Biochemist: The target is a DUF2691 family protein from Lachnospiraceae: MKGAVIYRGEKYFTFLKKIFDSIENVQKNYNWLITGYECYPQNIKYVERLSKEWCWITGKELTKMIETENFQWIWGVFSAFPESVTKDDALKYELPKADGNEKIWKNPISIQHPLSVMEIIAWDSSMTILISKFDEIVEKLLKSNPLIEDLEEYNKN

The starting binder is: SEEFREKRREYALIIFTELIQKYFVLLDHAEETGELTPEVARSIFDEFEHIYEDRKEKAGKYLTDDDLDDFDDQVDDLRDRAQ

Co-folded model of the target and the binder:
């Protein structure tokens, strides 16, 4: 399991389009649970889609949403699931959160949802975190920009 | 903290401004193409108002009372434009 953190080298943070491009759009292969989020899309369809405490969305639909409107996330935890995991299975567990969760900044790093294989975190509009059980996904992100840091190394400070 | 609140207010000013500007542009476009009927204008404004009220509920707390009054005045202008 590896993690990466993006907190410098850009003017604006917590936009997903660049993250998705950097990981070669592998997010399309998963289902997603979005929780603990705050965002302000302009498209009415997305305002309505993102109106509950949680949003269950396919990776293809999530990718289309971000391609249509790449809005900033103030907060958000994006939990990826294999196709074998249903919405009902995912909702049986405590909803992941970012604001007020100090475990994000502690080693060893972990994914919050027990059935999830990858987690993206938008932290207070100022940092983006990716944690994955698949090391190669994190390695793609780290190689895309030398200012992106390993999360466990970041947490040692 | 005061720094945190100031950052949030600046962001809220942007997202309220961009929302209102988008819907003025939509009304102007409909008028330019000859498609601005009373029904189309009402539909455009109703969509705007739904988003605006949701945004006020969620992000309005980051704005001052004067900020909100200014945006509400711009919403009144948009409403008049859509009649």
């Amino acid at each position: 399991m590896k993690g990466a953190v993006i907190y410098r080298g850009e003017k604006y943070f917590t936009f997903l389009k660049k993250i998705f491009d950097s990981i070669e759009n592998v997010q399309k292969n998963y289902n997603w649970l979005i929780t603990g989020y705050e965002c302000y899309p302009q498209n009415i369809k997305y305002v309505e889609r993102l109106s509950k405490e949680w949003c269950w969305i396919t990776g293809k639909e999530l990718t289309k949403m971000i391609e249509t409107e790449n809005f900033q996330w103030i907060w958000g935890v994006f939990s990826a699931f294999p196709e074998s995991v249903t919405k009902d299975d995912a909702l049986k567990y405590e909803l992941p959160k970012a604001d007020g969760n100090e475990k994000i900044w502690k080693n060893p790093i972990s994914i919050q949802h027990p059935l999830s294989v990858m987690e993206i975190i938008a932290w207070d509009s100022s940092m983006t975190i990716l944690i994955s059980k698949f090391d190669e996904i994190v390695e793609k992100l780290l190689k895309s920009n030398p200012l992106i840091e390993d999360l466990e190394e970041y947490n040692k400070n | 903290s005061e720094e945190f609140r100031e950052k949030r207010r600046e962001y809220a000013l942007i997202i309220f401004t961009e929302l209102i500007q988008k819907y003025f542009v939509l009304l102007d476009h409909a008028e330019e193409t000859g498609e601005l009927t009373p029904e189309v204008a009402r539909s455009i404004f109703d969509e705007f108002e739904h988003i605006y009220e949701d945004r006020k509920e969620k992000a309005g707390k980051y704005l001052t009372d004067d900020d909100l009054d200014d945006f509400d005045d711009q919403v009144d202008d948009l409403r008049d434009r859509a009649q």

Every structure and outcome we discuss is a computed prediction, with nothing measured at the bench.

What does p.His50Phe do, given that the binder's His50 only grazes target Ile44?

Structural biologist: The modelled interaction gets stronger. Phe50 rests against Ile44, probably because a nonpolar ring suits that aliphatic side chain better than imidazole does. This mutant becomes the running best.

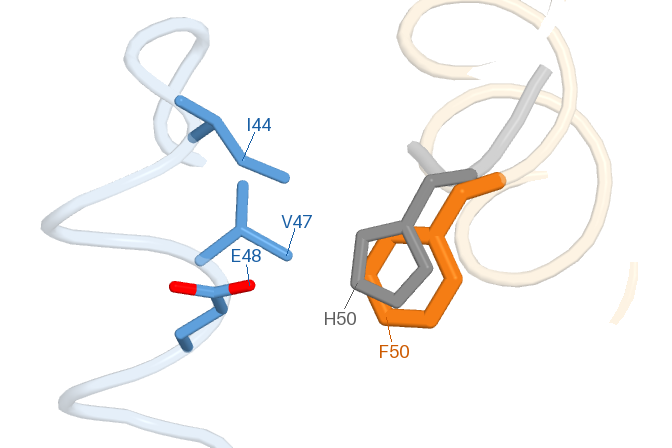
The p.His50Phe substitution, with the old side chain gray, the new one orange, and target Ile44, Val47 and Glu48 blue. These views use one predicted model apiece and draw its polar contacts as dashes; the discussion ignores those that don't recur across predictions.

Biochemist: And p.Phe4Lys, in helix 1, where the phenylalanine lies against target Ser126?

Structural biologist: It outperforms the running best in silico and is kept. Lys4 forms a salt bridge with target Asp124, so complementary charge likely explains the gain.

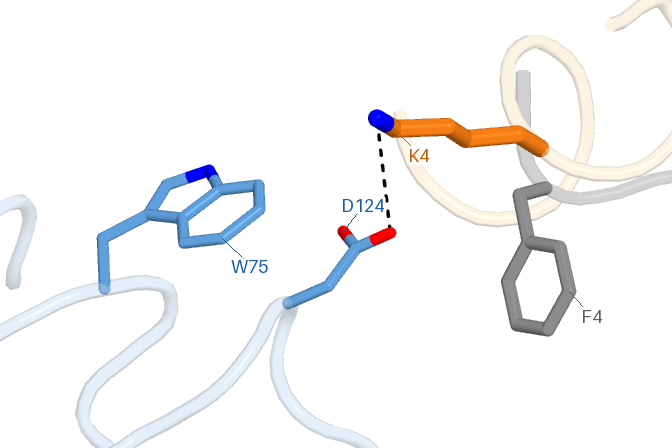
Target Trp75 and Asp124 beside p.Phe4Lys, with the old binder laid onto the new pose.

Biochemist: Binder Ala59, in helix 2, sits against target Tyr40. What about p.Ala59Glu?

Structural biologist: The modelled interaction gets far weaker, and no reliable pose emerges. A longer, charged side chain may not fit beside that ring. Ala59 stays.

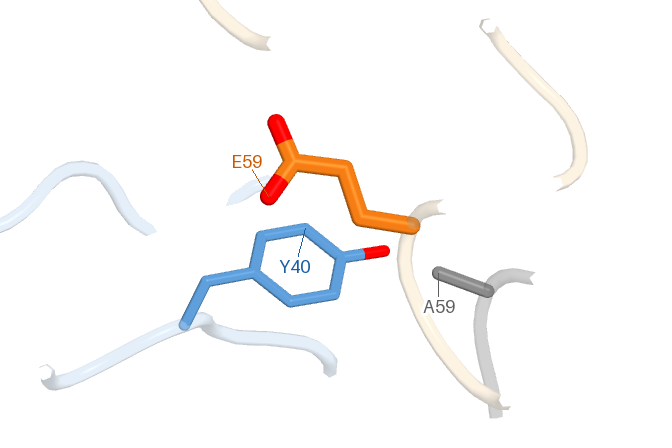
The p.Ala59Glu substitution beside target Tyr40.

Biochemist: Suppose p.Ile15Val comes with p.Glu47Tyr. Ile15 contacts target Tyr40, and Glu47 target Ile44.

Structural biologist: That mutant underperforms badly in silico and cannot be placed with confidence. Valine may cover Tyr40 less well, but either substitution could be responsible.

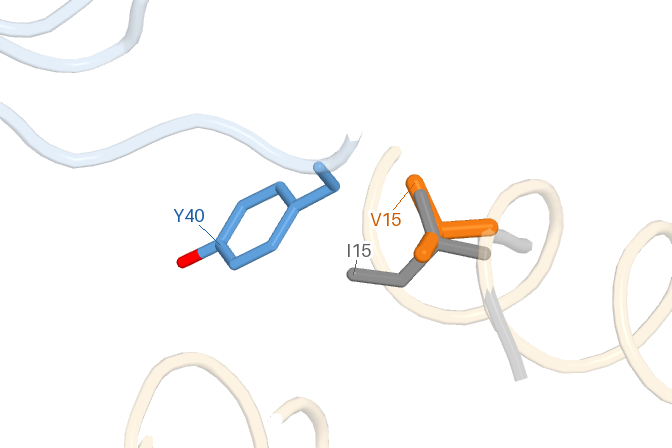
The p.Ile15Val substitution with target Tyr40.

Biochemist: Binder Arg8 makes a salt bridge to target Asp124 and a hydrogen bond to Ser125. How does p.Arg8His fare?

Structural biologist: The modelled interaction weakens. His8 hardly reaches Asp124, presumably because histidine is shorter and mostly uncharged.

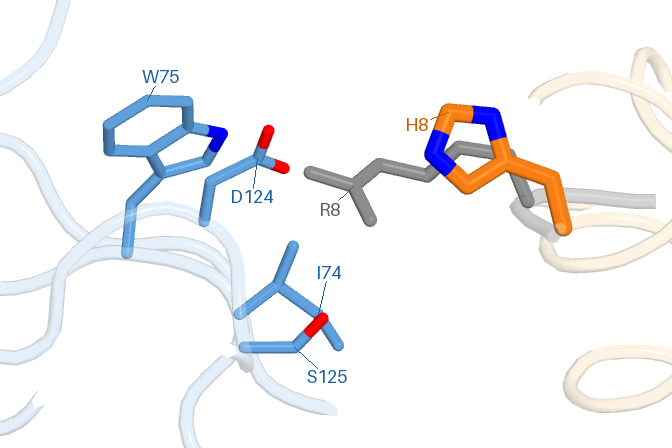
The p.Arg8His substitution among target Ile74, Trp75, Asp124 and Ser125.

Biochemist: What about p.Arg55Phe? The arginine lies along target Tyr40 and hydrogen-bonds to the backbone of Tyr40 and Pro41.

Structural biologist: It outperforms in silico and is carried forward. Phe55 contacts target Tyr40 and Gln42, suggesting that nonpolar packing repays the lost hydrogen bonds. Elsewhere, binder Lys22 gains a hydrogen bond to Gln42, Phe50 reaches target Val47, and Ile51 trades Val47 for Gln42.

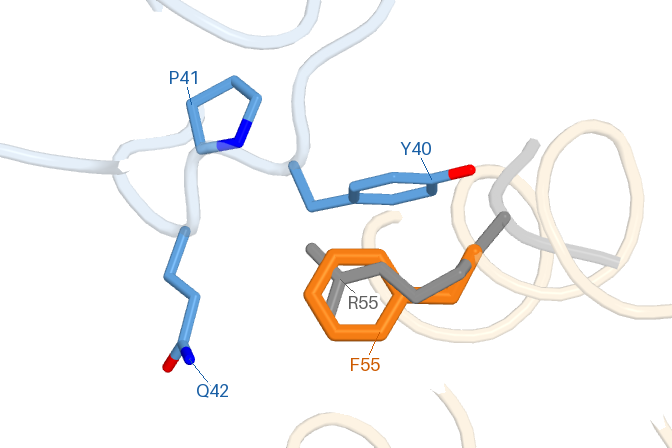
Target Tyr40, Pro41 and Gln42 around p.Arg55Phe.

Biochemist: Binder Tyr11 now leans on target Tyr40 and Ile74. What follows from p.Tyr11Ile?

Structural biologist: A weaker modelled interaction. Ile11 merely brushes target Gln72 and, among other shifts, binder Tyr62 loses its hydrogen bond to target Glu38. Isoleucine probably lacks the ring's reach.

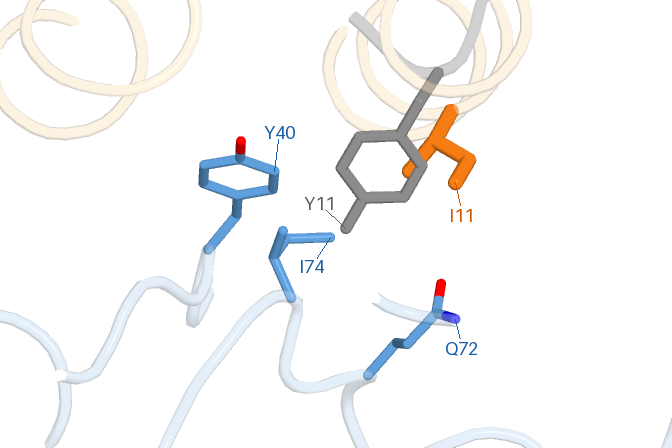
The p.Tyr11Ile substitution with target Tyr40, Gln72 and Ile74.

Biochemist: And p.Ile15Met with p.Ile51Asn? Ile15 touches target Tyr40, while Ile51 touches target Gln42 and Ile44.

Structural biologist: The pair falls far behind in silico, leaving no dependable pose. Polar asparagine may be a poor partner for Ile44, though its effect cannot be separated from methionine's.

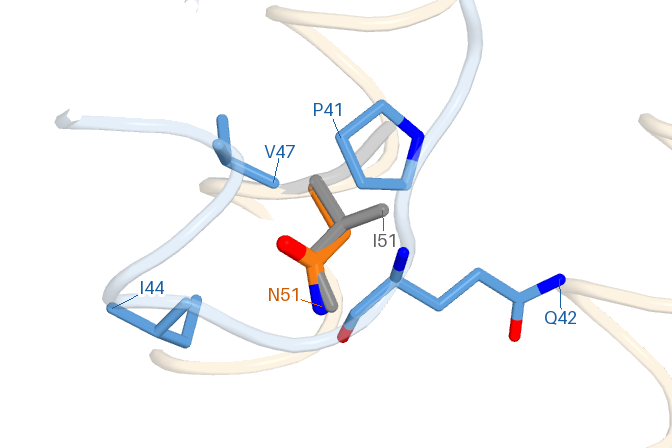
The p.Ile51Asn substitution laid onto the earlier design's pose, with target Pro41, Gln42, Ile44 and Val47.

Biochemist: What if p.Lys7Gln accompanies p.Glu47Tyr? Lys7 skims target Ser125 and Ser126, and Glu47 rests on target Ile44.

Structural biologist: This mutant underperforms in silico. Gln7 has no persistent partner, while Tyr47 keeps the Ile44 contact and adds a hydrogen bond to its backbone. Those contacts don't readily explain the decline.

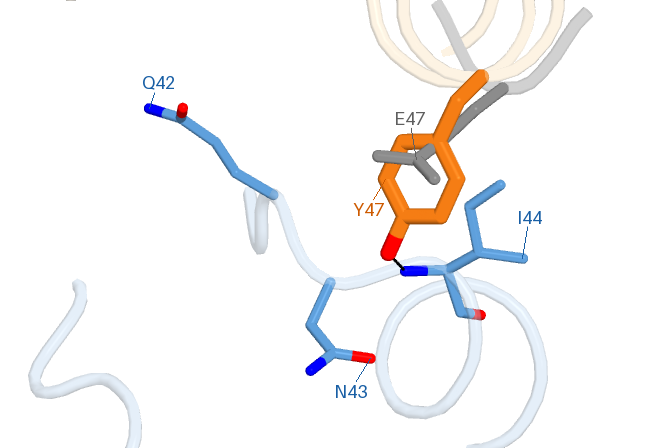
Target Gln42, Asn43 and Ile44 beside p.Glu47Tyr.

Biochemist: Binder Lys58 hydrogen-bonds to the backbone of target Cys39 and lies against Tyr40. What does p.Lys58Glu do?

Structural biologist: The modelled interaction becomes much weaker, with no trustworthy pose. Glutamate's side chain cannot donate that bond, and nearby target Glu38 may repel it.

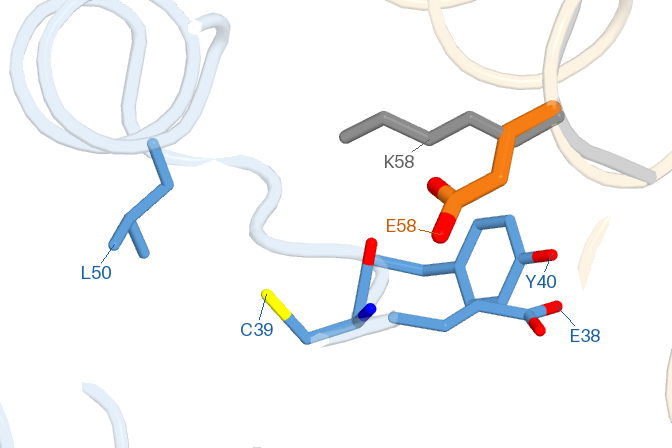
The p.Lys58Glu substitution laid onto the earlier design's pose, with target Glu38, Cys39, Tyr40 and Leu50.

Biochemist: And p.Lys58His, replacing that same lysine?

Structural biologist: It also underperforms by a wide margin in silico. His58 touches target Tyr40 and bonds to it through its own backbone, but the Cys39 bond is gone and contacts around target Gln42 rearrange. A rigid ring may fit awkwardly here.

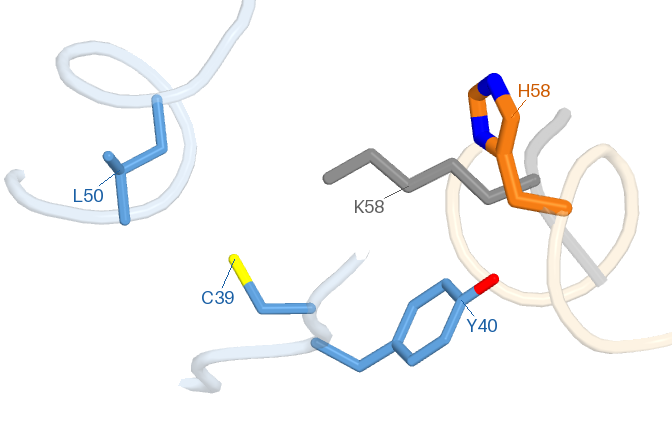
The p.Lys58His substitution near target Cys39, Tyr40 and Leu50.

Biochemist: How about p.Leu19His plus p.Phe55Leu? Both original residues contact target Gln42, and Phe55 also meets Tyr40.

Structural biologist: The modelled interaction weakens sharply, and the binder's placement becomes uncertain. Losing the ring against Tyr40 could matter, but so could the more polar residue at 19.

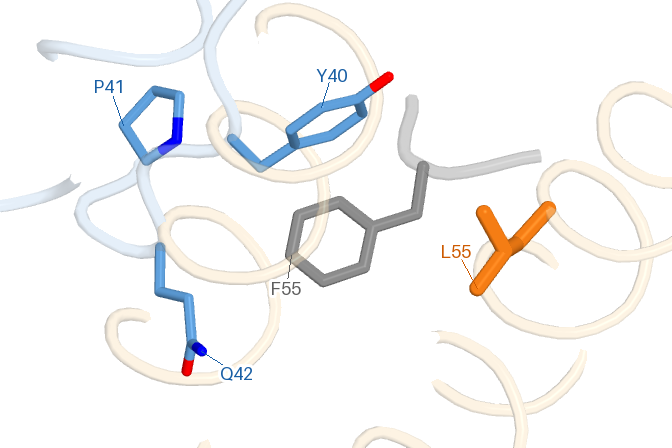
The p.Phe55Leu substitution laid onto the earlier design's pose, with target Tyr40, Pro41 and Gln42.

Biochemist: What does p.Ile15Lys do on its own, where isoleucine covers target Tyr40?

Structural biologist: In silico it underperforms heavily. Lys15 leaves Tyr40 for target Gln42, bonding to it through its own backbone. Binder Tyr11 loses target Ile74, and a new salt bridge from binder Glu10 to target Lys11 doesn't rescue the mutant. Tyr40 seems to need a nonpolar partner here.

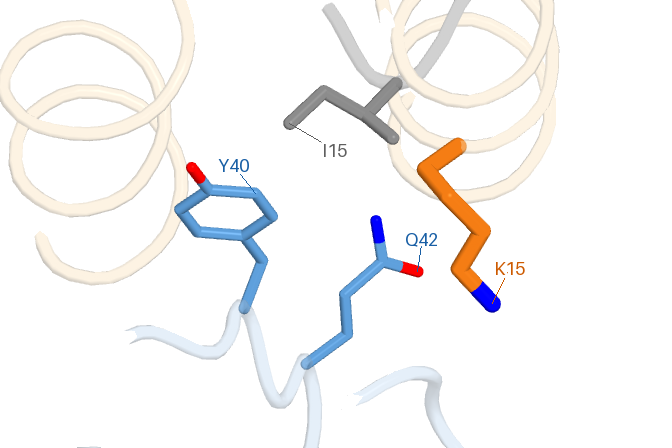
Target Tyr40 and Gln42 beside p.Ile15Lys.

Biochemist: And p.Ile51Phe, where the isoleucine meets target Gln42 and Ile44?

Structural biologist: The modelled interaction is far weaker, without a convincing pose. The ring is plausibly too bulky for that space.

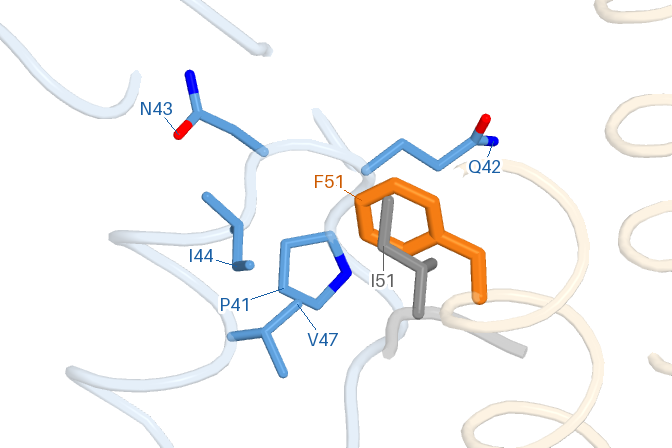
The p.Ile51Phe substitution among target Pro41, Gln42, Asn43, Ile44 and Val47.

Biochemist: Take p.Asp54Phe with p.Lys58Gly. Asp54 touches target Val47, and Lys58 still engages target Cys39 and Tyr40.

Structural biologist: The modelled interaction gets far stronger, making this the running best. Phe54 spans target Tyr40, Val47 and Ser51, while Gly58 only skims Glu38 and Tyr40. Binder Ile51 regains Val47, Phe55 reaches target Pro41, and the Ala59 backbone bonds to Tyr40, though contacts with target Gln42 are lost. Glycine may make room for the new ring, but neither substitution can be credited alone.

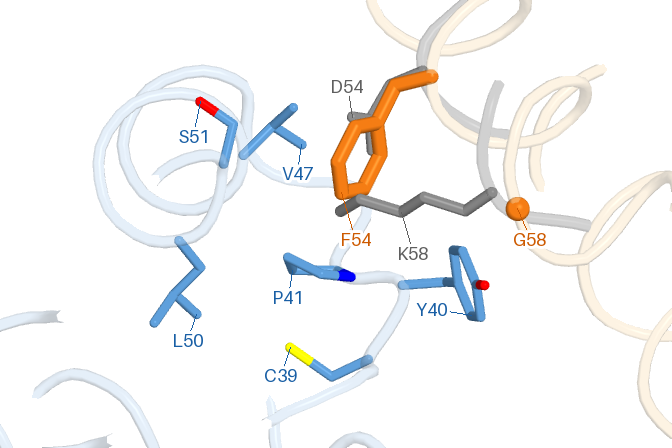
The p.Asp54Phe and p.Lys58Gly substitutions with target Cys39, Tyr40, Pro41, Val47, Leu50 and Ser51.

Biochemist: Binder Glu10 has no lasting contact with the target. What about p.Glu10Asn?

Structural biologist: The modelled interaction is essentially unchanged. Asn10 finds no partner either, which may be why, although binder Lys7 gains a hydrogen bond to target Ser125. The running best keeps Glu10.

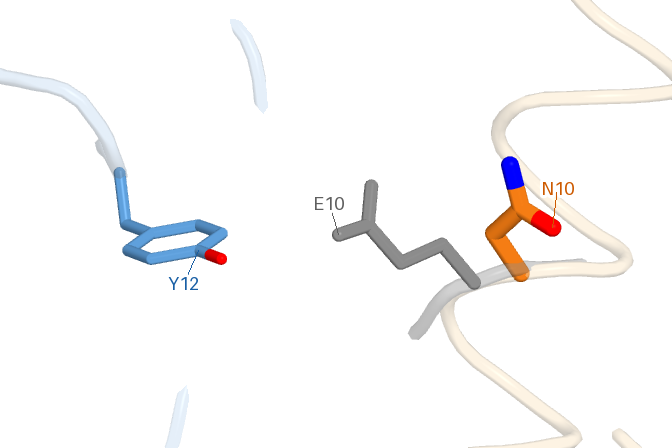
The p.Glu10Asn substitution with target Tyr12.

Biochemist: And p.Leu19Phe with p.Tyr62His? Leu19 contacts target Gln42, and Tyr62 hydrogen-bonds to target Glu38.

Structural biologist: Together they greatly underperform in silico. Phe19 still meets Gln42, but His62 has no stable contact and binder Phe55 loses target Pro41. The missing Glu38 bond is a plausible cause, though the pairing leaves that open.

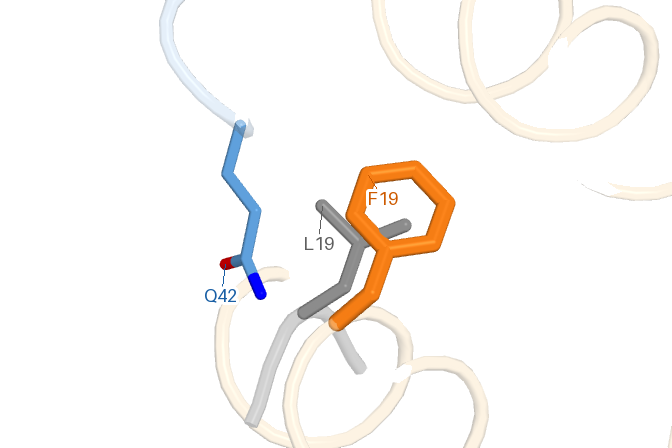
Target Gln42 beside p.Leu19Phe.

Biochemist: What of p.Glu18Met with p.Glu47Ala? Glu18 lightly touches target Gln42, and Glu47 lies on target Ile44.

Structural biologist: The modelled interaction gets weaker. Met18 remains marginal and Ala47 scarcely reaches Ile44, although binder Phe55 regains Gln42. Reduced cover for Ile44 may be the cost, but methionine could contribute.

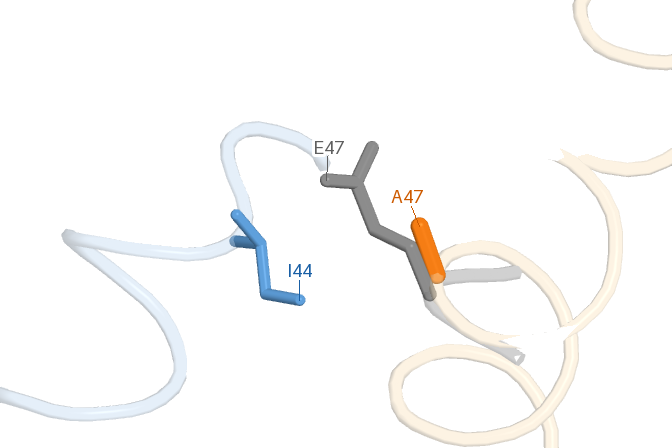
The p.Glu47Ala substitution beside target Ile44.

Biochemist: Binder Tyr11 now contacts target Tyr40, Gln72 and Ile74. How does p.Tyr11Trp fare?

Structural biologist: It underperforms the running best in silico. Trp11 still meets Tyr40 and Ile74 and hydrogen-bonds to Gln72, so the contacts offer no clear explanation.

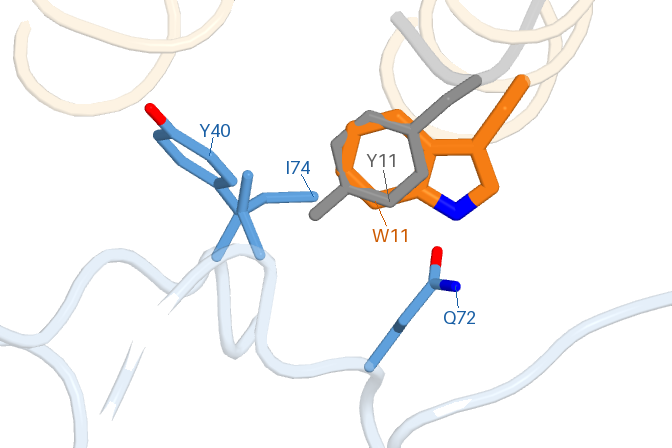
Target Tyr40, Gln72 and Ile74 around p.Tyr11Trp.

Biochemist: Which design is best overall?

Structural biologist: The one carrying p.Phe4Lys, p.His50Phe, p.Asp54Phe, p.Arg55Phe and p.Lys58Gly. It far outperforms the starting binder in silico, and its interface is predicted with confidence.

Its sequence is: SEEKREKRREYALIIFTELIQKYFVLLDHAEETGELTPEVARSIFDEFEFIYEFFKEGAGKYLTDDDLDDFDDQVDDLRDRAQ

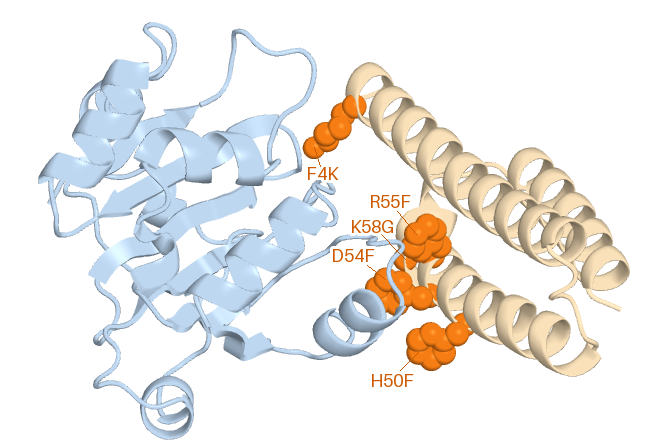
The whole final complex, with the target pale blue, the binder pale orange and side chains that differ from the start as orange spheres.

Biochemist: So what does this target want from a binder?

Structural biologist: The predictions favor nonpolar cover for target Tyr40, Ile44 and Val47. Binder Tyr11, Ile15, Phe54, Phe55 and Ala59 surround Tyr40, while Phe50 and Ile51 cover Ile44 and Val47, with Glu47 also against Ile44. Size appears to matter: tyrosine at 11, isoleucine at 15 and 51, phenylalanine at 50 and 55, little alanine at 59, and phenylalanine at 54 paired with glycine at 58. Around that core, they favor positive side chains at binder positions 4 and 8 for target Asp124, and retain Leu19 against target Gln42 and Tyr62 bonded to target Glu38.

They disfavor lysine at binder position 15, glutamate at 58 or 59, histidine at 8 or 58, a bulky ring at 51, and exchanging Tyr11 for isoleucine or tryptophan. An added hydrogen bond alone is no guarantee of a stronger predicted interaction.